# Minibinder mutations against a rhodanese domain-containing protein from Autobranchia

Target sequence: MAESVTEEASKPGFGMRLAISSIARRFPSARNVSTHWLDQRLHGGQGPQSHSSSVKILDCRAEDEYNISHIEGAVRINYESSPEELLKLAEIDLSRKEPMDVVCYCSVGYRSSLVAEKLHDYVKKSKDAASTNLSVYNLEGSLFKWANENRHMVNIRGETTKFAHPYNAVFGKLLNSELRKS

Starting binder, 94 residues: GEEEKEEELIDIFTKIVKALFEGPPDYDEKIEKLSEEDKQLPEEGTMESLAKFFEKVVEALGPEGPYAEEKKRLKKRIKKLKKKVKKFEKELKQ

Predicted structure:
């Protein structure tokens, strides 16, 4: 469930695959979900009762990156914040009985893997009941892979956009050139 | 073999990525001063082109400051990898 890597999405280019592999090596405790998995959860081709857990999406980027575009419904957080502050900002209640999936993303997955690992470790150390109700993931390939696959994004006004902030010159090349906006 | 070289590429890049994301803000400025050609992660690269990219990035960050010992070790590893990759690719051409 949490690590489903479906073949429906086109295979990412060499640079993106290298980045994904390196980030996974850096954060071995971070769990990943595919862009396809998240897209299905948000836009649902399966009908209303196919999944019982709710989804919270955390955008782990800077405000100027978020303002250009983000996944609809994402809550922006500061990736450097403590786990307690992250949960508070995201309005996540660990005493909640219903299952919840938290999906963290950034540009390529580095900042969000740090957040996902941090939250996962924090929740794992909490009370047993609370830890079994919350699952935390990084979005593999994050916003650049999402955008390259032409998946739905909105700007700060809620308007659909195909553009995304390229982060910096080095990693920005992993976002297709026609999609870049600063 | 090729798998060993790919593993070394991934390991080196993992450390470079860590330095770029977790290093001081002036690392972004240092990378921005590279030519457009030199600062681009190759999309359709060979192992040699990636090793050259890694070398350019590590040299741009300089020997001093945060990660100094790791940067020194990476420089040596990249030089070794470049030699091995060049030899390997030469042998494949016949």
């Amino acid at each position: 469930m949490a690590e489903s890597v479906t073949e429906e999405a086109s295979k990412p280019g060499f640079g993106m695959r290298l980045a994904i592999s390196s980030i996974a090596r850096r954060f071995p405790s971070a769990r990943n979900v595919s862009t396809h998995w998240l897209d299905q959860r948000l836009h649902g081709g399966q009908g209303p009762q196919s999944h019982s857990s709710s989804v919270k999406i955390l955008d782990c980027r800077a405000e100027d990156e978020y303002n250009i575009s983000h996944i609809e419904g994402a809550v922006r957080i500061n990736y450097e914040s403590s786990p307690e502050e992250l949960l508070k900002l995201a309005e996540i209640d660990l005493s909640r009985k219903e299952p919840m999936d938290v999906v963290c993303y950034c540009s390529v997955g580095y900042r969000s893997s740090l957040v996902a690992e941090k939250l996962h470790d924090y929740v794992k150390k909490s009370k047993d009941a609370a830890s079994t109700n919350l699952s935390v993931y990084n979005l593999e390939g994050s916003l650049f892979k999402w955008a390259n696959e032409n998946r739905h994004m909105v700007n700060i006004r809620g308007e659909t956009t195909k553009f995304a902030h390229p982060y910096n010159a080095v990693f920005g090349k992993l976002l297709n050139s026609e999609l870049r906006k600063s | 073999g090729e798998e060993e070289k790919e593993e070394e590429l991934i390991d080196i890049f993992t450390k470079i990525v860590k330095a770029l994301f977790e290093g001081p803000p002036d690392y972004d400025e240092k990378i921005e001063k590279l030519s457009e050609e030199d600062k681009q992660l190759p999309e359709e690269g060979t192992m040699e082109s990636l090793a050259k990219f890694f070398e350019k990035v590590v040299e741009a960050l300089g020997p001093e400051g945060p990660y100094a010992e790791e940067k020194k070790r990476l420089k040596k590893r990249i030089k070794k990898l470049k030699k091995k990759v060049k030899k390997f690719e030469k042998e494949l051409k016949q």

The site on this rhodanese domain-containing protein is largely helical. One target helix presents hydrophobic F14, L18 and A19, followed by S21, S22 and the basic pair R25 and R26. Target Y110, R111, Y167, V170 and F171 form an adjoining, largely aromatic surface. Binder helix 1 spans both regions, with support from helices 2 and 4.

All structures and binding outcomes here are predicted by computation, and none has been measured. Each mutant is compared with the reference, the best design up to that point.

## I10V

Binder I10, in helix 1, rests against target L18, S21, S22 and R25. Shortened to valine, it gives a binder predicted to hold the target just as tightly. V10 loses its packing on target L18 and S22 but keeps the rest, including a backbone hydrogen bond to S22, so the extra methyl group seems dispensable. The reference is unchanged.

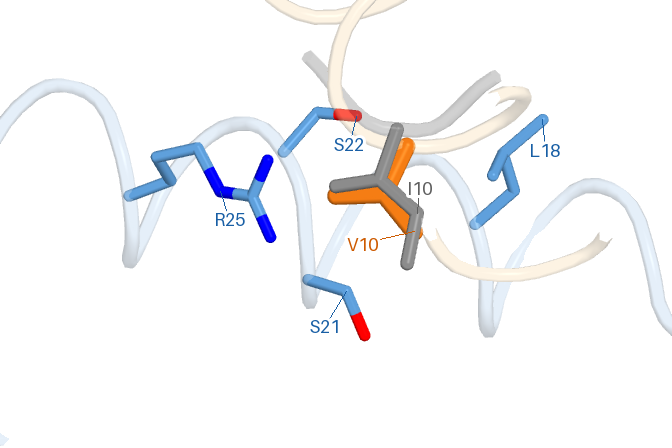
Binder mutation I10V, with the old side chain in gray, the new one in orange, and target L18, S21, S22 and R25 in blue. Each close-up shows one of several predicted models, with close polar atoms joined by dashes; a bond that most other predictions lack is treated as absent in the text.

## T14N

Binder T14, in helix 1, hydrogen bonds to the side chain and backbone of target S22 and lies against R26. With T14N, the prediction is that the binder may well bind far less avidly. No reliable bound arrangement emerges, so the new contacts are unknown. Asparagine is also polar, but its longer, planar amide probably cannot reproduce threonine's close fit. T14 stays.

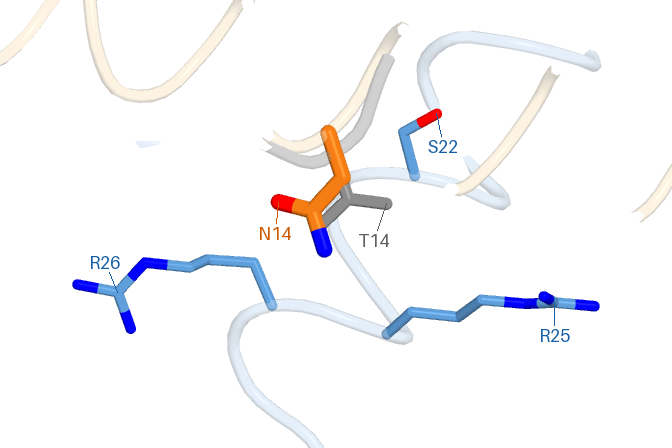
Binder mutation T14N beside target S22, R25 and R26.

## A19L

Binder A19, in helix 1, makes no lasting contact with the target. The A19L mutant is a stronger predicted hit than the reference. The leucine has no steady target partner either, although hydrogen bonds appear from the binder's E7 backbone to target R25 and from binder Q40 to target K173. Direct contacts do not explain the gain; leucine may improve packing within the binder. A19L is carried forward.

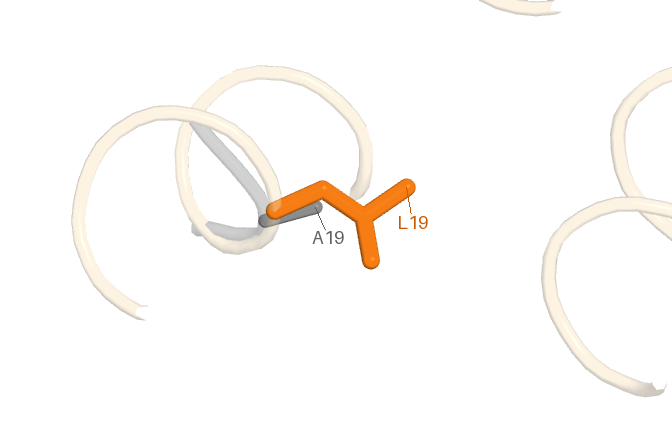
Binder mutation A19L, with no target residue near enough to draw.

## P42L

Binder P42, in helix 3, only grazes target G15. The model says P42L greatly strengthens the interface. L42 settles against target V170, K173 and L174. Elsewhere, binder E6 and L9 reach target F14, and L9 also meets target L18, while the two hydrogen bonds that came with A19L disappear.

Leucine probably covers a hydrophobic patch that proline leaves open, and restoring a backbone amide hydrogen may also steady the helix. P42L joins A19L in the reference.

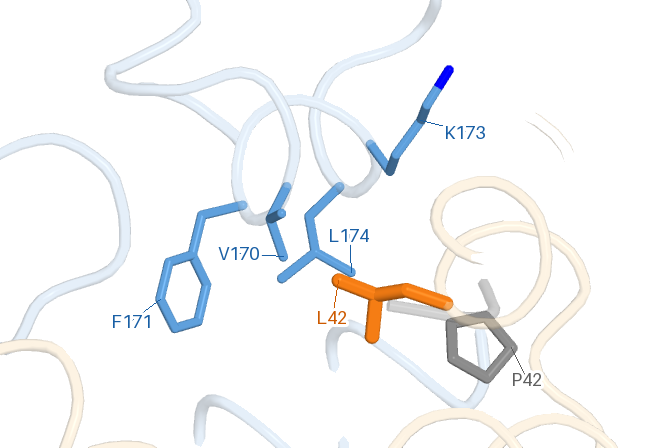
Binder mutation P42L with target V170, F171, K173 and L174.

## L20I

Binder L20, in helix 1, touches target F171. With isoleucine in its place, computed binding is about the same as for the reference. I20 meets the same ring, which suggests that either branching pattern supplies enough hydrophobic surface. The reference keeps L20.

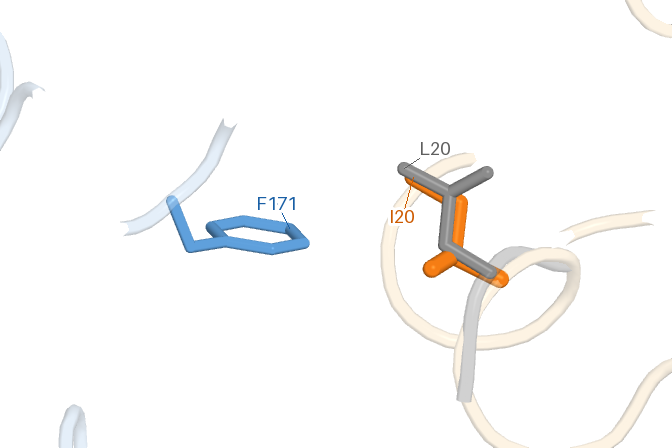
Binder mutation L20I next to target F171.

## E32W

Binder E32, in helix 2, hydrogen bonds to the backbone of target A169. With E32W, the modelled binder appears to bind far less tightly. W32 only brushes A169, and two helix 3 contacts are lost: binder K39 with target V170, and binder L42 with target K173. The bulky indole may keep this side of the binder from seating properly. E32 is retained.

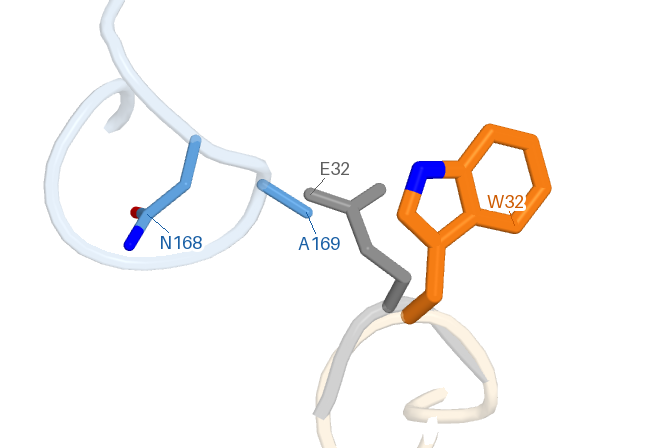
Binder mutation E32W near target N168 and A169.

## I10Y

Tyrosine replaces binder I10, which in this reference lies against target L18, S21 and R25. By the prediction, this mutant may well bind far less avidly. Y10 keeps those partners and adds target F14, but binder F13 loses target F171, and binder D11 and T14 lose target R25. The large ring plausibly shifts helix 1 enough to outweigh its added contact. I10 stays.

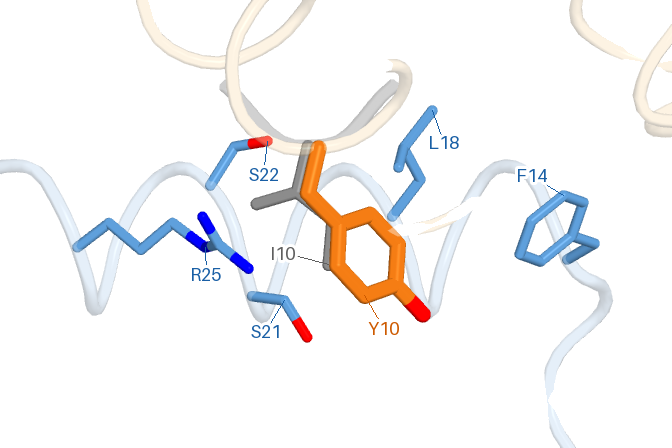
Binder mutation I10Y among target F14, L18, S21, S22 and R25.

## V17L

Binder V17, in helix 1, sits against target Y110 and F171. The binder with V17L is computed to be a stronger hit than the reference. L17 touches the same two rings, while binder I10 gains contact with target S22 and binder L42 with target F171. Leucine's longer reach and greater helix propensity probably give a snugger fit. The reference now carries A19L, P42L and V17L.

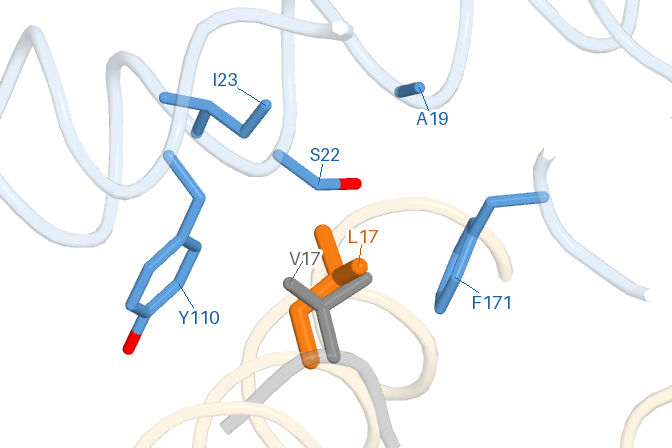
Binder mutation V17L with target A19, S22, I23, Y110 and F171.

## E32D

Aspartate shortens binder E32, which both touches target A169 and hydrogen bonds to its backbone. The model says E32D leaves the strength of the interface about the same. D32 loses the hydrogen bond and scarcely reaches A169. That bond therefore seems optional, which points to bulk as the trouble with tryptophan. The reference keeps E32.

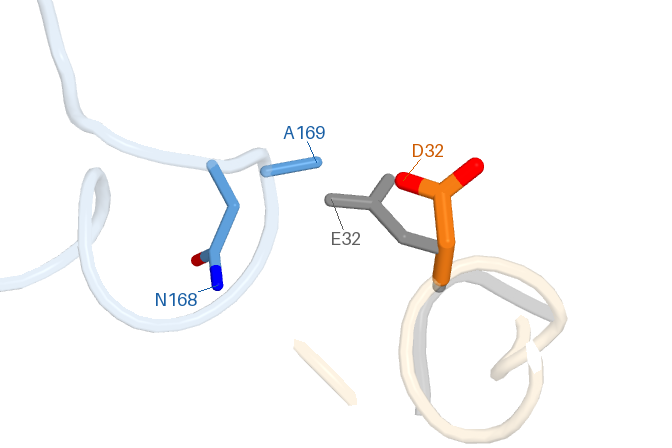
Binder mutation E32D near target N168 and A169.

## M47L

Binder M47, in helix 4, leans on target F14. With M47L in place, predicted binding roughly matches that of the reference. Leucine covers the same ring, and binder F54 picks up target L18. Methionine's sulfur and flexibility seem unnecessary for this contact. The mutation is not carried forward.

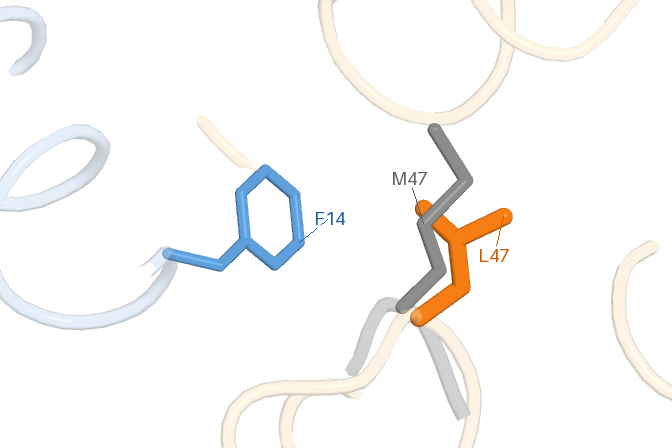
Binder mutation M47L beside target F14.

## K18E

Binder K18, in helix 1, holds a positive charge close to target R26. With the charge reversed by K18E, the binder appears in the prediction to bind just as tightly. E18 does form a salt bridge with R26, but water may screen both the old repulsion and the new attraction. K18 remains.

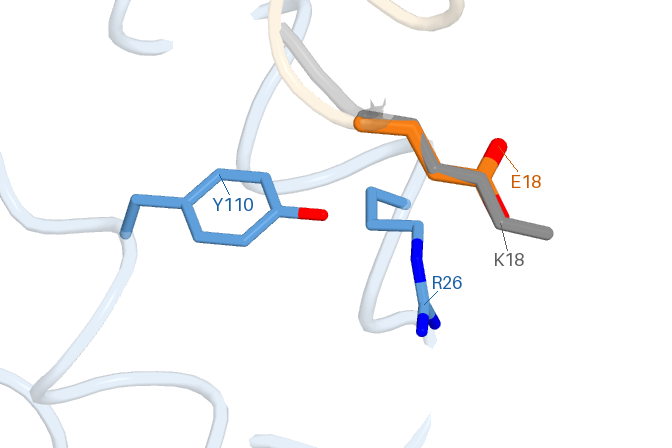
Binder mutation K18E with target R26 and Y110.

## I10E

This mutation puts an acid at binder I10, which contacts target L18, S21, S22 and R25. As modelled, the mutant may well bind just as before. E10 gives up target L18 but adds a hydrogen bond to S21 and a salt bridge with R25. These polar gains may offset the lost hydrophobic contact. Taken with valine and tyrosine, this suggests that bulk matters more here than polarity. The reference is unchanged.

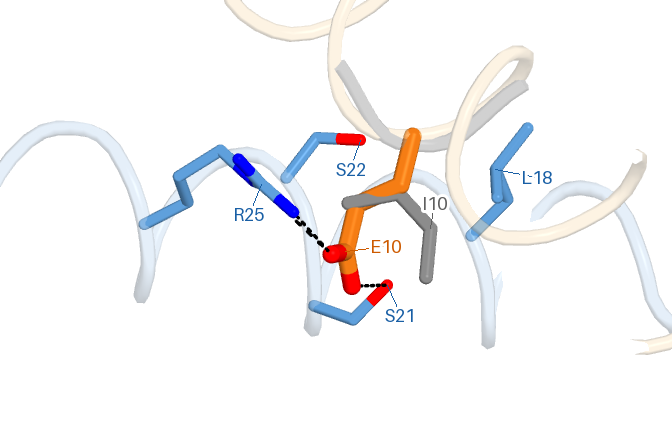
Binder mutation I10E among target L18, S21, S22 and R25.

## K39L

Binder K39, in helix 3, lies across target A169, V170 and K173. The K39L mutant is predicted to be a hit comparable to the reference. L39 touches the same three residues, so lysine probably contributes through its aliphatic stem. Elsewhere, binder E43 gains a salt bridge with target K173, while binder F13 and L42 lose target F171, changes that may cancel. K39 stays.

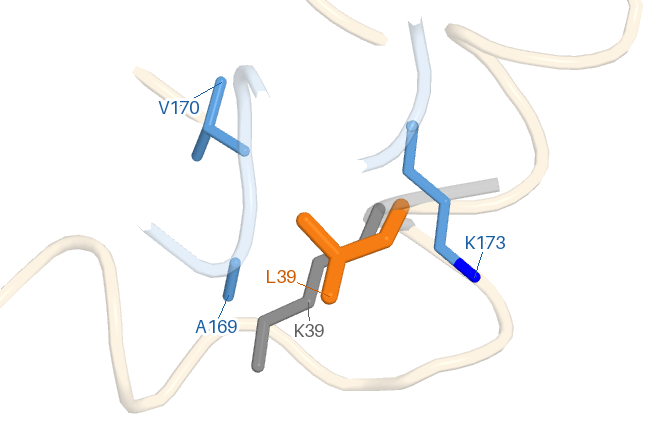
Binder mutation K39L with target A169, V170 and K173.

## D11G

Binder D11, in helix 1, forms a salt bridge with target R25. According to the model, D11G leaves the interface about as strong as before. Glycine makes only glancing contact with R25. The bridge seems expendable, perhaps because binder E7 pairs with the same arginine. The reference keeps D11.

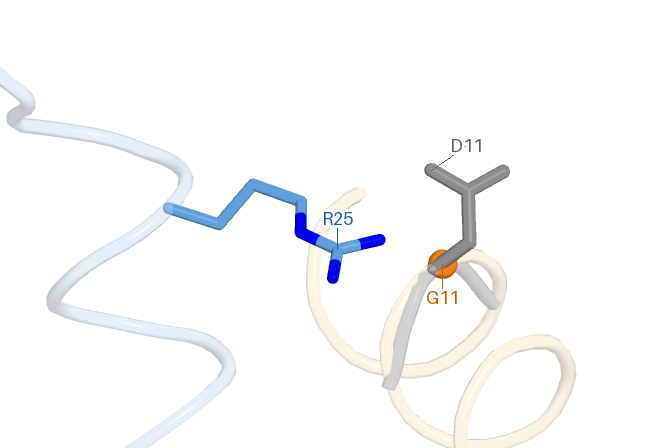
Binder mutation D11G beside target R25.

## D11W

Tryptophan now replaces binder D11, the partner of target R25. With D11W in place, binding is expected to be about the same as for the reference. W11 finds no persistent target contact. Since both glycine and tryptophan are tolerated, this position probably has room to point into solvent. D11 again remains.

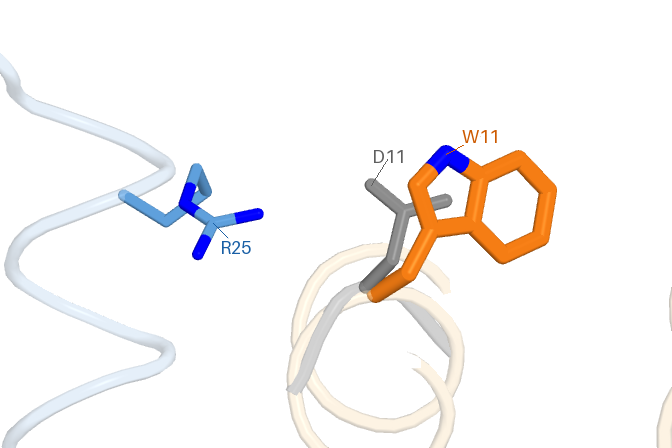
Binder mutation D11W beside target R25.

## L50I

Binder L50, in helix 4, contacts target F14. With L50I, the computed binder appears to hold the target just as tightly. I50 keeps that contact and also reaches target L18, but the added surface is presumably too small to matter. L50 is retained.

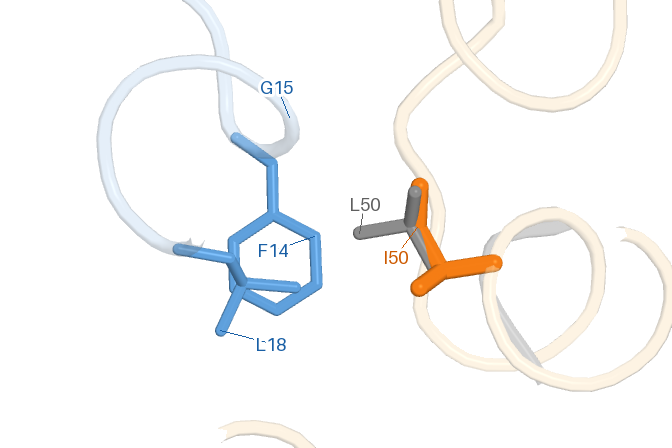
Binder mutation L50I with target F14, G15 and L18.

## The resulting design

The best design overall combines V17L, A19L and P42L, and it is predicted to bind far better than the start, with a confidently modelled interface.

Final sequence: GEEEKEEELIDIFTKILKLLFEGPPDYDEKIEKLSEEDKQLLEEGTMESLAKFFEKVVEALGPEGPYAEEKKRLKKRIKKLKKKVKKFEKELKQ

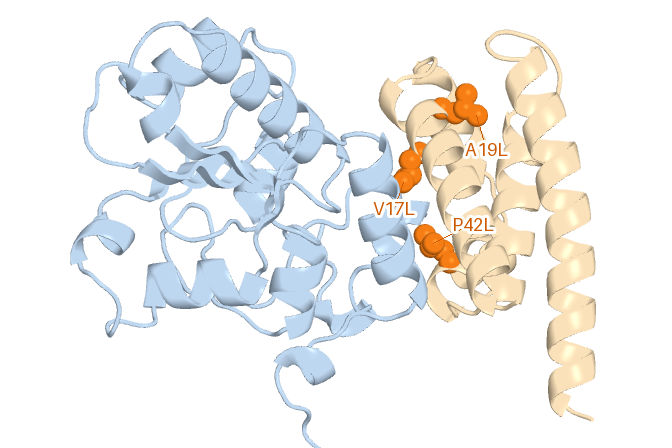
The whole final complex, with the target in pale blue, the binder in pale orange, and the side chains that differ from the start as orange spheres.

The predictions favor a binder that lays helix 1 closely across the site and covers the neighboring hydrophobic patch with helix 3. They prefer threonine to asparagine at binder position 14, against target S22, and leucine to valine at 17, against target Y110 and F171. The largest predicted gain comes from leucine at binder position 42, against target V170, F171, K173 and L174. Leucine at binder position 19 also helps, apparently indirectly. Binder F13 and F21 supply broad aromatic packing and binder E22 pairs with target R26, though no mutant tests these three.

At binder positions 20, 39, 47 and 50, the aliphatic replacements tried are predicted to serve as well as the originals. Adding a salt bridge at 10 or 18, or removing one at 11, makes little computed difference. What the predictions disfavor is asparagine at 14, proline at 42, and a large aromatic ring at 10 or 32, where extra bulk seems to disturb contacts elsewhere in the interface.